# Editing a minibinder against peroxisomal-coenzyme A synthetase

The target is peroxisomal-coenzyme A synthetase.

Target sequence: MHGVRDKQGRGLSGRLKELINRGGEKISPLEVDGALLAHPWVAEAVSFGAPDPKYGEVVAAAVVLKEGWEGAFEGADEAAKEAAAVESIREATGKVLSGFKVPGKGLLFVTKALPKGATGKVQRRHMPAAFLGDKA

Starting minibinder: PLLNPPALELDFARRMYRYQYRAFRLEGDPAARRALLGEMAEAFRRFFRENGIEDPARFLAENAADLPIDPEFLRQFERALLQ

In silico complex, binder last:
């Protein structure tokens, strides 16, 4: 079972293809999601592995922010508000996770809604194409 | 630029990761990869122009070095910018 992949990709610590594998370090997306969700502005979060030439994968994530989160950013344009939110979320997440588990600056995305599959559920395997692909 | 506002750095980082992701998926198709590098060069020329970046090589050295971007891909992109 260890390292053996079935059709579901299941392993002893859960599903293997759901783990983010950074240079041999297995990172739980659920741990990352939980840390992101702890931030007061975050309504929804999904972490995923982004392909990386050095590590194979690195941590990326997408978040949906709560209604009214912008109240902290009087007068700023949308890009400035988003960048401030990304900085705040990454900083808070870094206080509770090892740095390599924190989504990289260009790998933390803010969106109005997380893409959902045919079942109406967020499917982690579709997130790289959704946020890194040519239609992102 | 001058001073790099956080929004500029975020936009740059996201664009770099997106092109690398697309290039990674074109690993077995050299013609498509060359076309992608040309597209990227054109897009980044607009990005530099729109943001008042007068020295793209310096900007890349200062802002791409800490991103986990494949050095060979970055070299290929830099060559495409000079065309």
């Amino acid at each position: 079972m260890h390292g053996v992949r079935d059709k579901q990709g299941r392993g002893l610590s859960g599903r293997l293809k759901e783990l983010i594998n950074r240079g041999g370090e297995k990172i739980s997306p659920l741990e990352v999601d939980g840390a992101l969700l702890a931030h007061p502005w975050v309504a929804e979060a999904v972490s995923f592995g982004a392909p990386d030439p050095k590590y194979g994968e690195v941590v990326a994530a997408a978040v949906v922010l709560k209604e009214g989160w912008e109240g902290a950013f009087e007068g700023a344009d949308e890009a400035a508000k988003e960048a401030a939110a990304v900085e705040s979320i990454r900083e808070a997440t870094g206080k509770v996770l090892s740095g390599f588990k924190v989504p990289g600056k260009g790998l933390l995305f803010v969106t109005k809604a997380l893409p959902k599959g045919a079942t109406g559920k967020v499917q982690r395997r579709h997130m790289p194409a959704a946020f890194l692909g040519d239609k992102a | 630029p001058l001073l790099n506002p956080p929004a500029l750095e975020l936009d740059f980082a996201r664009r770099m990761y997106r092109y690398q992701y697309r290039a990674f998926r074109l690993e077995g198709d050299p013609a498509a990869r060359r076309a992608l590098l040309g597209e990227m060069a054109e897009a980044f020329r607009r990005f530099f122009r729109e943001n008042g970046i007068e020295d793209p090589a310096r900007f890349l050295a200062e802002n791409a070095a800490d991103l986990p971007i494949d050095p060979e891909f970055l070299r290929q992109f830099e060559r495409a910018l000079l065309q």

Every structure here, and every gain, loss or tie in binding, is a computational estimate rather than a measurement.

## 1. Position 24

The first variant changes F to K at position 24, in the binder's first helix, where the ring rests on target P51. Carrying this edit, the modelled complex appears more stable than the starting one, and the variant becomes the current lead.

K24 makes no lasting contact with the target, so the contacts do not explain the gain.

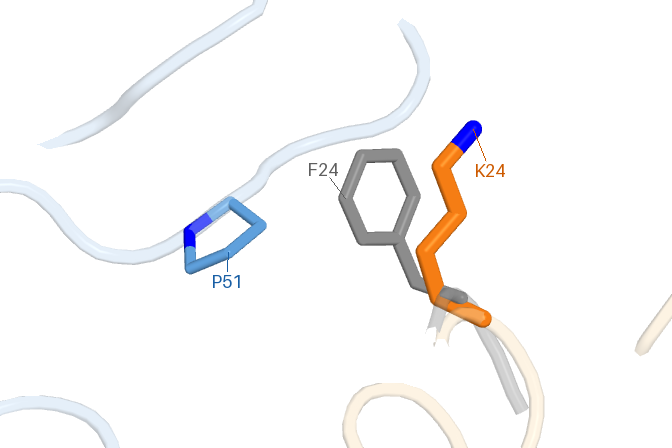
F to K at position 24 beside target P51, with the old side chain gray, the new one orange and target residues blue. These views use one predicted model apiece and draw its polar contacts as dashes; the text counts only contacts that most of the models share.

## 2. Positions 7, 21 and 70

This variant changes A to L at position 7 and Y to E at position 21 in the first helix, plus D to E at position 70 in a loop. A7 touches target A79, D70 touches target P53, and Y21 lies against target P51, P128, A129, L132 and G133. In our computational screen, the combination is predicted to weaken binding greatly, and it is dropped.

No reliable bound arrangement emerges. Putting a charge in the largely nonpolar site of binder Y21 is a plausible cause, though the edits cannot be separated.

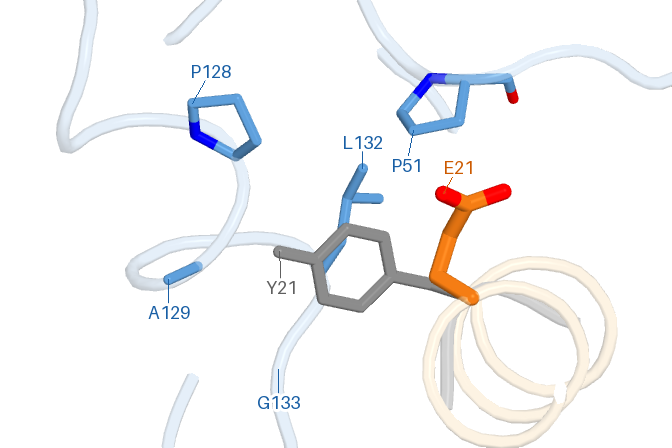
Y to E at position 21, overlaid on the earlier pose, with target P51, P128, A129, L132 and G133.

## 3. Positions 7, 18 and 70

The edits are A to I at position 7, R to I at position 18 and D to E at position 70. A7 and D70 meet target A79 and P53, respectively. R18, in the first helix, leans on target F109 and L132 and hydrogen-bonds to the backbone of F131. The thing to know about this trio is that it is expected to weaken the interaction severely, so the current lead stays.

The binder cannot be placed with confidence. Isoleucine's side chain cannot donate arginine's hydrogen bond, which may be part of the problem.

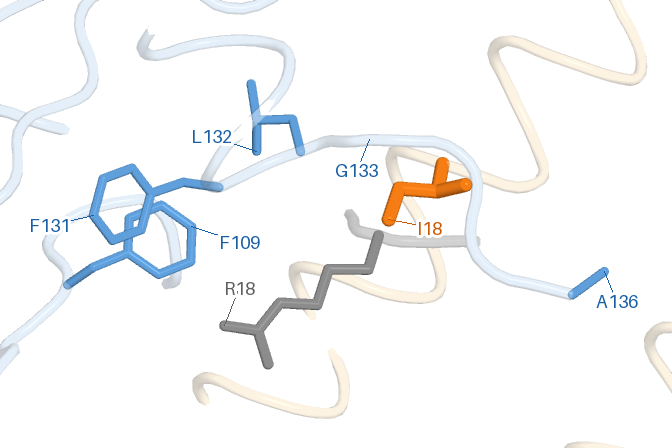
R to I at position 18, with target F109, F131 and L132.

## 4. Positions 18 and 20

Here R to L at position 18 accompanies Q to H at position 20. R18 engages target F109, F131 and L132, while Q20, on the same helix, touches target P53. With both edits, the computed complex appears far less stable than the current lead's, and neither is kept.

The new contacts are too uncertain to read. Leucine is shorter than arginine and lacks its polar tip, a likely cost, although the histidine may contribute too.

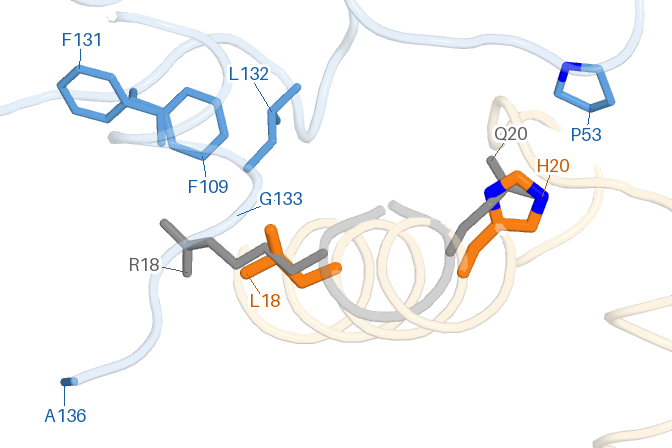
R to L at position 18 and Q to H at position 20, with target P53, F109, F131 and L132.

## 5. Position 14

The single edit is R to Q at position 14, in the first helix. R14 forms a salt bridge with target E82, sits against target G106 and F109, and hydrogen-bonds to the backbone of target L108. Our screen predicts weaker binding, so the current lead is unchanged.

Q14 still touches target G106 and F109, but the salt bridge and hydrogen bond disappear. Losing these polar links to a shorter, neutral side chain probably accounts for the decline.

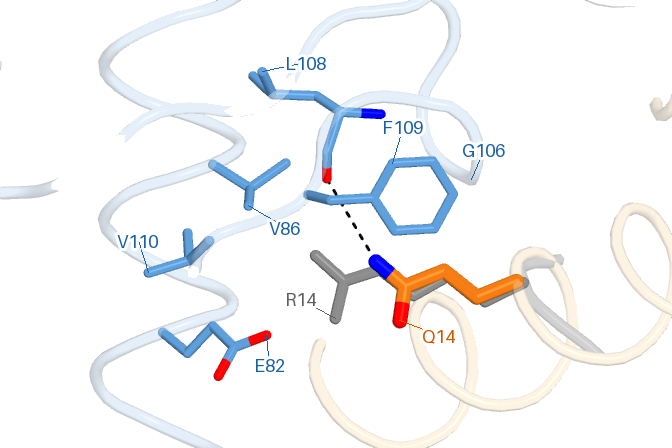
R to Q at position 14, with target E82, G106, L108 and F109.

## 6. Positions 14, 18 and 70

This variant combines R to F at position 14, R to L at position 18 and D to M at position 70. Both arginines touch target F109, and between them they make polar links to target E82, L108 and F131. D70 rests on target P53. The point to take from this set is that it sharply weakens the predicted interaction, and it is discarded.

No dependable binding pose is found. The nonpolar replacements cannot reproduce the arginines' polar links, and added hydrophobicity apparently does not compensate.

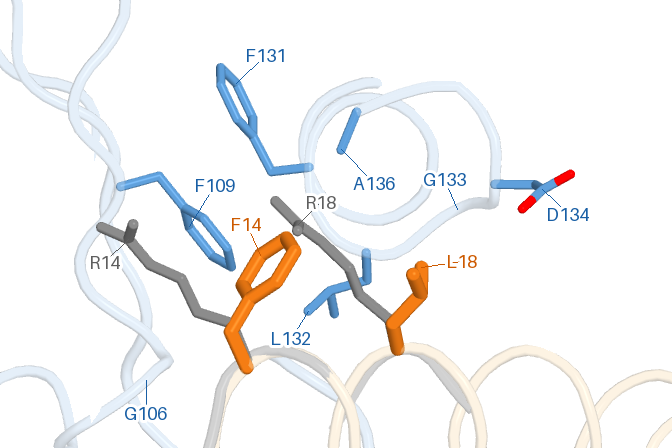
R to F at position 14 and R to L at position 18, overlaid on the earlier pose, with target G106, F109, F131 and L132.

## 7. Positions 24 and 68

The edits are K to Y at position 24 and P to H at position 68. K24 has no regular partner, and P68, in a binder loop, only grazes target D52 and P53. Carrying this pair, the modelled complex appears much more stable, and the variant becomes the current lead.

Y24 restores ring contact with target P51. H68 hydrogen-bonds to target D52 and nestles against both D52 and Y55. The pair likely improves the hold on this part of the target, but this variant alone cannot divide the credit.

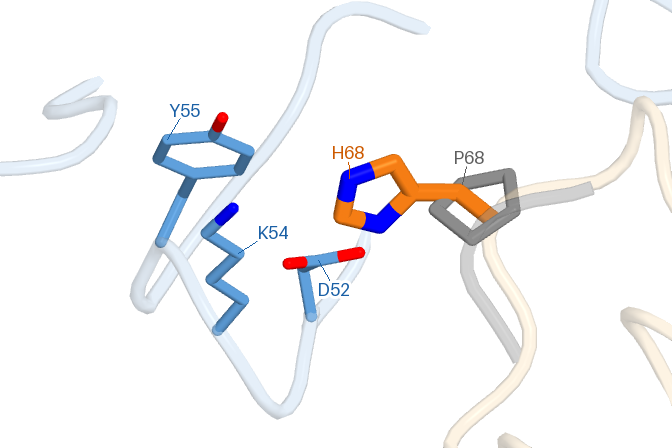
P to H at position 68, with target D52, K54 and Y55.

## 8. Position 6

Next is P to I at position 6, early in the first helix, where proline brushes target A83. In the computational screen, the edit is predicted to weaken binding, and it is not adopted.

I6 makes fuller contact with target A83, so the contacts offer no explanation. Proline often suits the start of a helix, and a branched isoleucine may fit there less well.

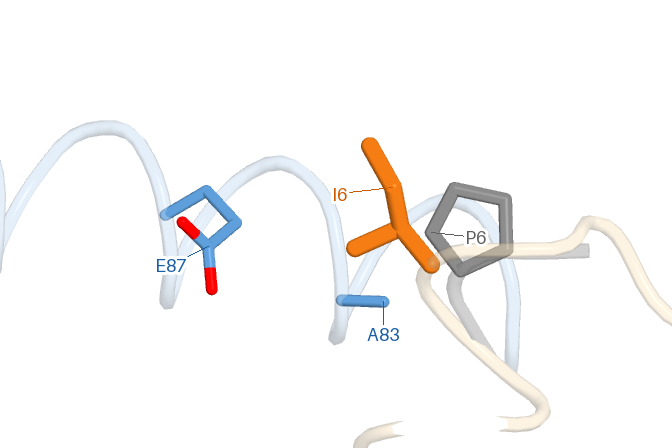
P to I at position 6, with target A83 and E87.

## 9. Positions 14 and 60

R to Q at position 14 now comes with L to I at position 60. R14 contacts target E82, G106, L108 and F109, whereas L60, in the binder's third helix, has no consistent target contact. The thing to know about this pair is that it leaves the predicted interaction about the same. The current lead stays.

Q14 loses the salt bridge but still touches target G106 and F109, and this time keeps the hydrogen bond to the L108 backbone. I60 remains off the interface, and binder A13 loses contact with target K105. The retained hydrogen bond may explain the difference from variant 5, though the surrounding sequence also differs.

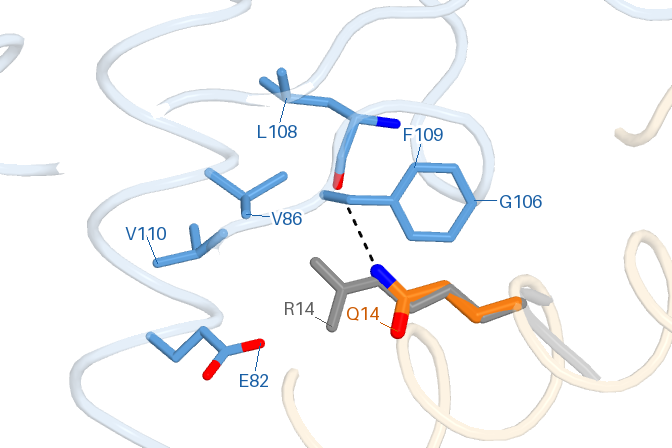
R to Q at position 14, with target E82, G106, L108 and F109.

## 10. Positions 6, 14 and 24

This variant changes P to A at position 6, R to Q at position 14 and Y to F at position 24. P6 skims target A83, R14 engages target E82, G106, L108 and F109, and Y24 lies on target P51. With these edits, the computed complex appears more stable, and all three pass into the current lead.

A6 lightly touches target A83 and E87. Q14 again gives up the salt bridge while keeping its other contacts, and F24 covers target P51, D52 and P53. Binder N4 gains contact with target A80, while binder A13 loses target K105. The broader ring contact may help, but no edit is isolated.

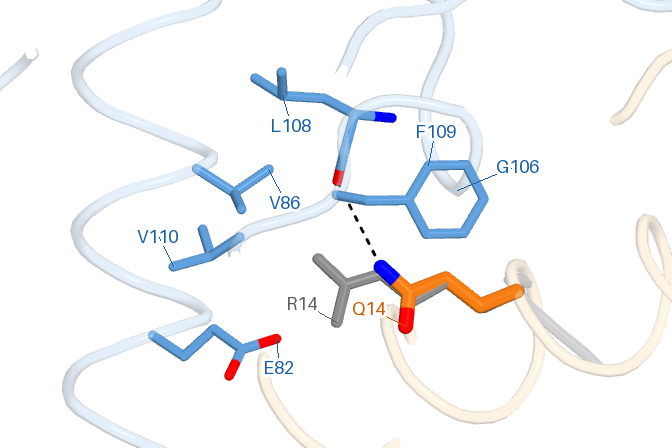
R to Q at position 14, among target E82, V86, G106, L108 and F109.

## 11. Position 68

The edit is H to P at position 68, where histidine hydrogen-bonds to target D52 and presses against D52 and Y55. Our screen predicts much weaker binding, so the histidine stays.

P68 hardly reaches target D52. Binder Q20 picks up target P53, and binder Y21 loses target A129. This single edit shows that H68 matters in the predictions, probably because its ring provides both packing and a hydrogen bond that proline cannot donate.

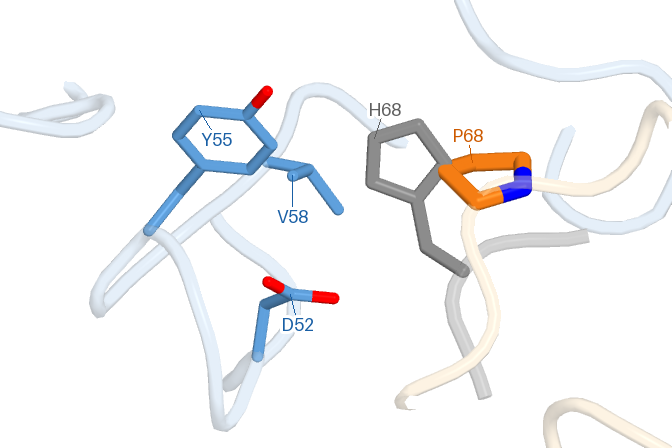
H to P at position 68, with target D52, Y55 and V58.

## 12. Positions 4 and 20

The edits are N to S at position 4 and Q to N at position 20. N4, in the binder's opening loop, touches target A80, and Q20 has only glancing contact with target P51 and P53. What matters about this pair is that it is expected to weaken the interaction, and it is set aside.

S4 only brushes target A80, while N20 keeps the same faint contacts as before. Reduced packing at position 4 is a possible cause, though both side chains are shortened together.

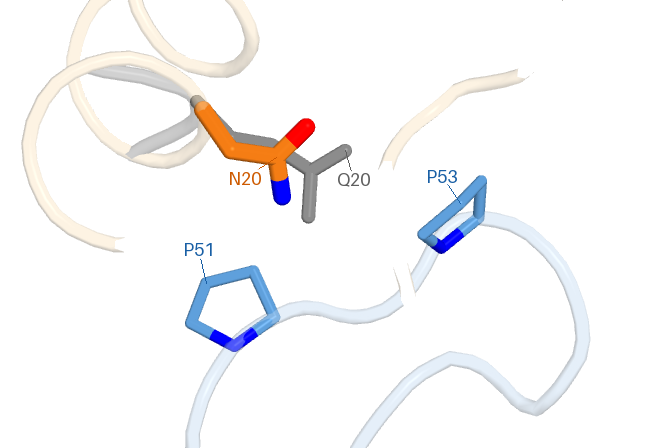
Q to N at position 20, with target P51 and P53.

## 13. Positions 17, 18 and 21

This variant changes Y to E at position 17, R to I at position 18 and Y to S at position 21, all in the first helix. Y17 covers target G106 and L107, R18 meets target F109, F131 and L132, and Y21 spans target P51, P128, A129, L132 and G133. Carrying these edits, the modelled complex appears far less stable than the current lead's, and none is retained.

The binder's placement becomes uncertain. Removing two rings and an arginine together probably strips too much packing from the middle of the interface.

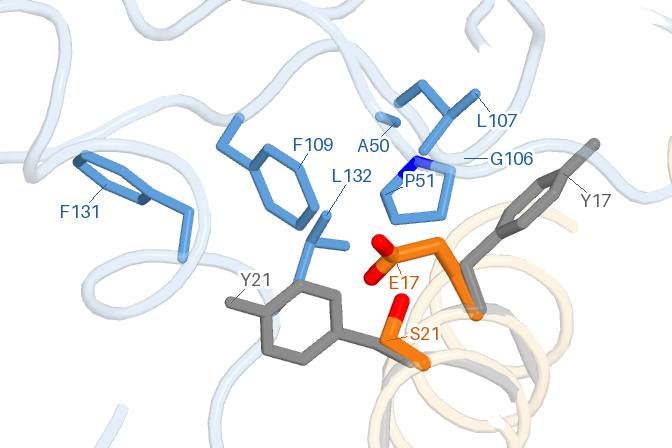
Y to S at position 21 and Y to E at position 17, overlaid on the earlier pose, with target P51, G106, L107 and L132.

## 14. Positions 10, 17 and 22

The first helix receives L to Y at position 10, Y to D at position 17 and R to M at position 22. L10 sits against target A83 and V86, Y17 against target G106 and L107, and R22 against target D134. In our computational screen, the set is predicted to weaken binding greatly, and it is dropped.

There is no trustworthy pose to inspect. As in variant 13, an acidic residue at position 17 may suit its nonpolar neighbours poorly, but added bulk at 10 or lost charge at 22 could also matter.

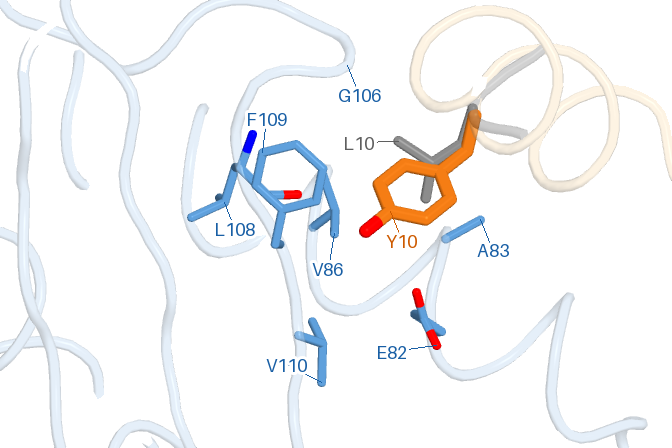
L to Y at position 10, overlaid on the earlier pose, with target E82, A83 and V86.

## 15. Positions 10, 20 and 22

The edits are L to I at position 10, Q to S at position 20 and R to K at position 22. L10 touches target A83 and V86, Q20 grazes target P51 and P53, and R22 meets target D134. The thing to know about this combination is that it severely weakens the predicted interaction, so the current lead stands.

I10 keeps leucine's partners and adds target K105, K22 adds a salt bridge to target D134, and binder H68 reaches target V58. Only S20 falls out of contact. These changes do not explain so large a loss, a reminder that extra contacts need not improve a design.

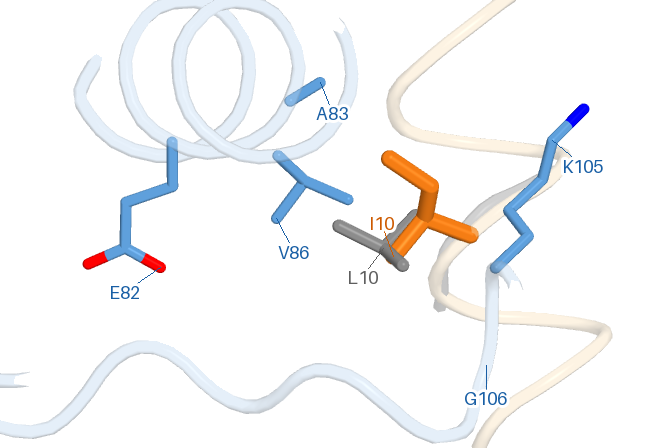
L to I at position 10, with target A83, V86 and K105.

## 16. Position 18

The sole edit is R to Y at position 18, where arginine lies against target F109 and L132 and hydrogen-bonds to the F131 backbone. With tyrosine there, the computed complex appears far less stable than the current lead's, and R18 stays.

No convincing bound arrangement is found. Arginine's flexible stem and polar tip may fit where a rigid ring cannot. The isoleucine and leucine variants are consistent with a need for arginine, though only this variant isolates the position.

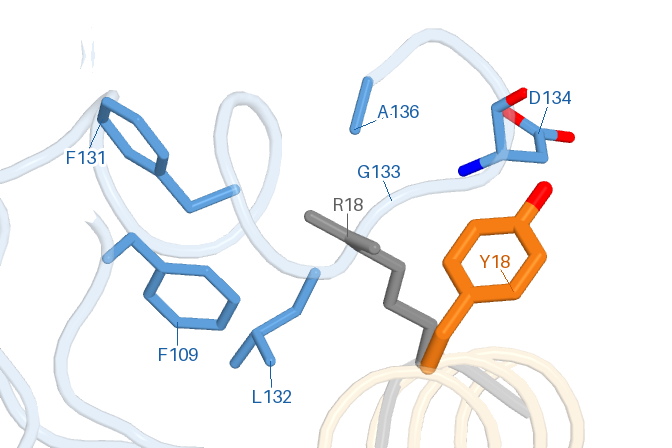
R to Y at position 18, overlaid on the earlier pose, with target F109, F131 and L132.

## 17. Positions 7 and 69

This variant pairs A to L at position 7 with I to V at position 69. A7 rests on target A79, and I69, in a binder loop, just reaches target P53. Our screen predicts much weaker binding, and neither edit is kept.

Both new residues keep the old contacts, leaving the loss unexplained. Crowding at position 7 is possible, since variants 2 and 3 also enlarge it, but each includes other edits.

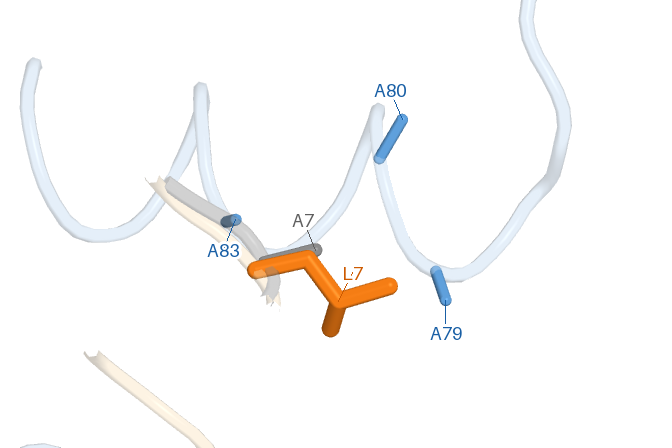
A to L at position 7, with target A79, A80 and A83.

## What the predictions favor

The best design is variant 10, with a confidently modelled interface and predicted binding far stronger than at the start. Its net edits are P to A at position 6, R to Q at position 14 and P to H at position 68. Position 24 has returned to F.

Final sequence: PLLNPAALELDFAQRMYRYQYRAFRLEGDPAARRALLGEMAEAFRRFFRENGIEDPARFLAENAADLHIDPEFLRQFERALLQ

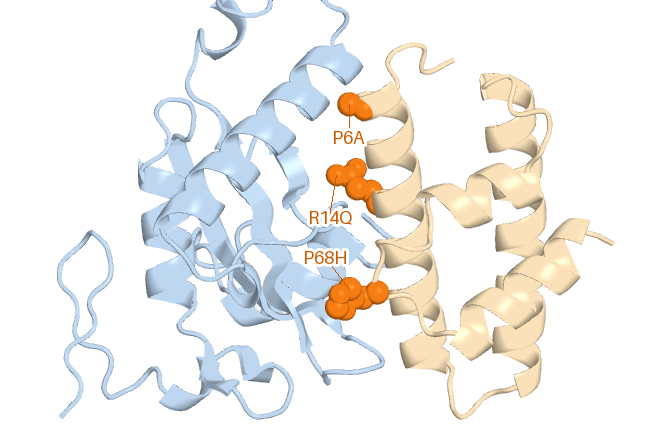
The final complex, with the target pale blue, the binder pale orange and side chains that differ from the start as orange spheres.

The predictions favor an interface carried by the binder's first helix and supported by the loop around position 68. The clearest preferences are arginine at 18, reaching the backbone of target F131, and histidine over proline at 68, against target D52 and Y55. Each combines packing with a hydrogen bond.

Evidence from combined edits, which is less direct, favors tyrosines at 17 and 21 on largely nonpolar target surface, leucine at 10 against target A83 and V86, and a small alanine at 7. Position 14 accepts arginine or glutamine, apparently provided the hydrogen bond to target L108 survives. Position 24 is more permissive, with K, Y and F each appearing in a lead. Binder E9 forms a salt bridge with target K105, although no variant tests it, and binder N4, R22 and D70 add contacts with target A80, D134 and P53.

The predictions argue against replacing binder R18, returning position 68 to proline, trading the tyrosines at 17 and 21 for acidic or small residues, and adding bulk at positions 6 and 7.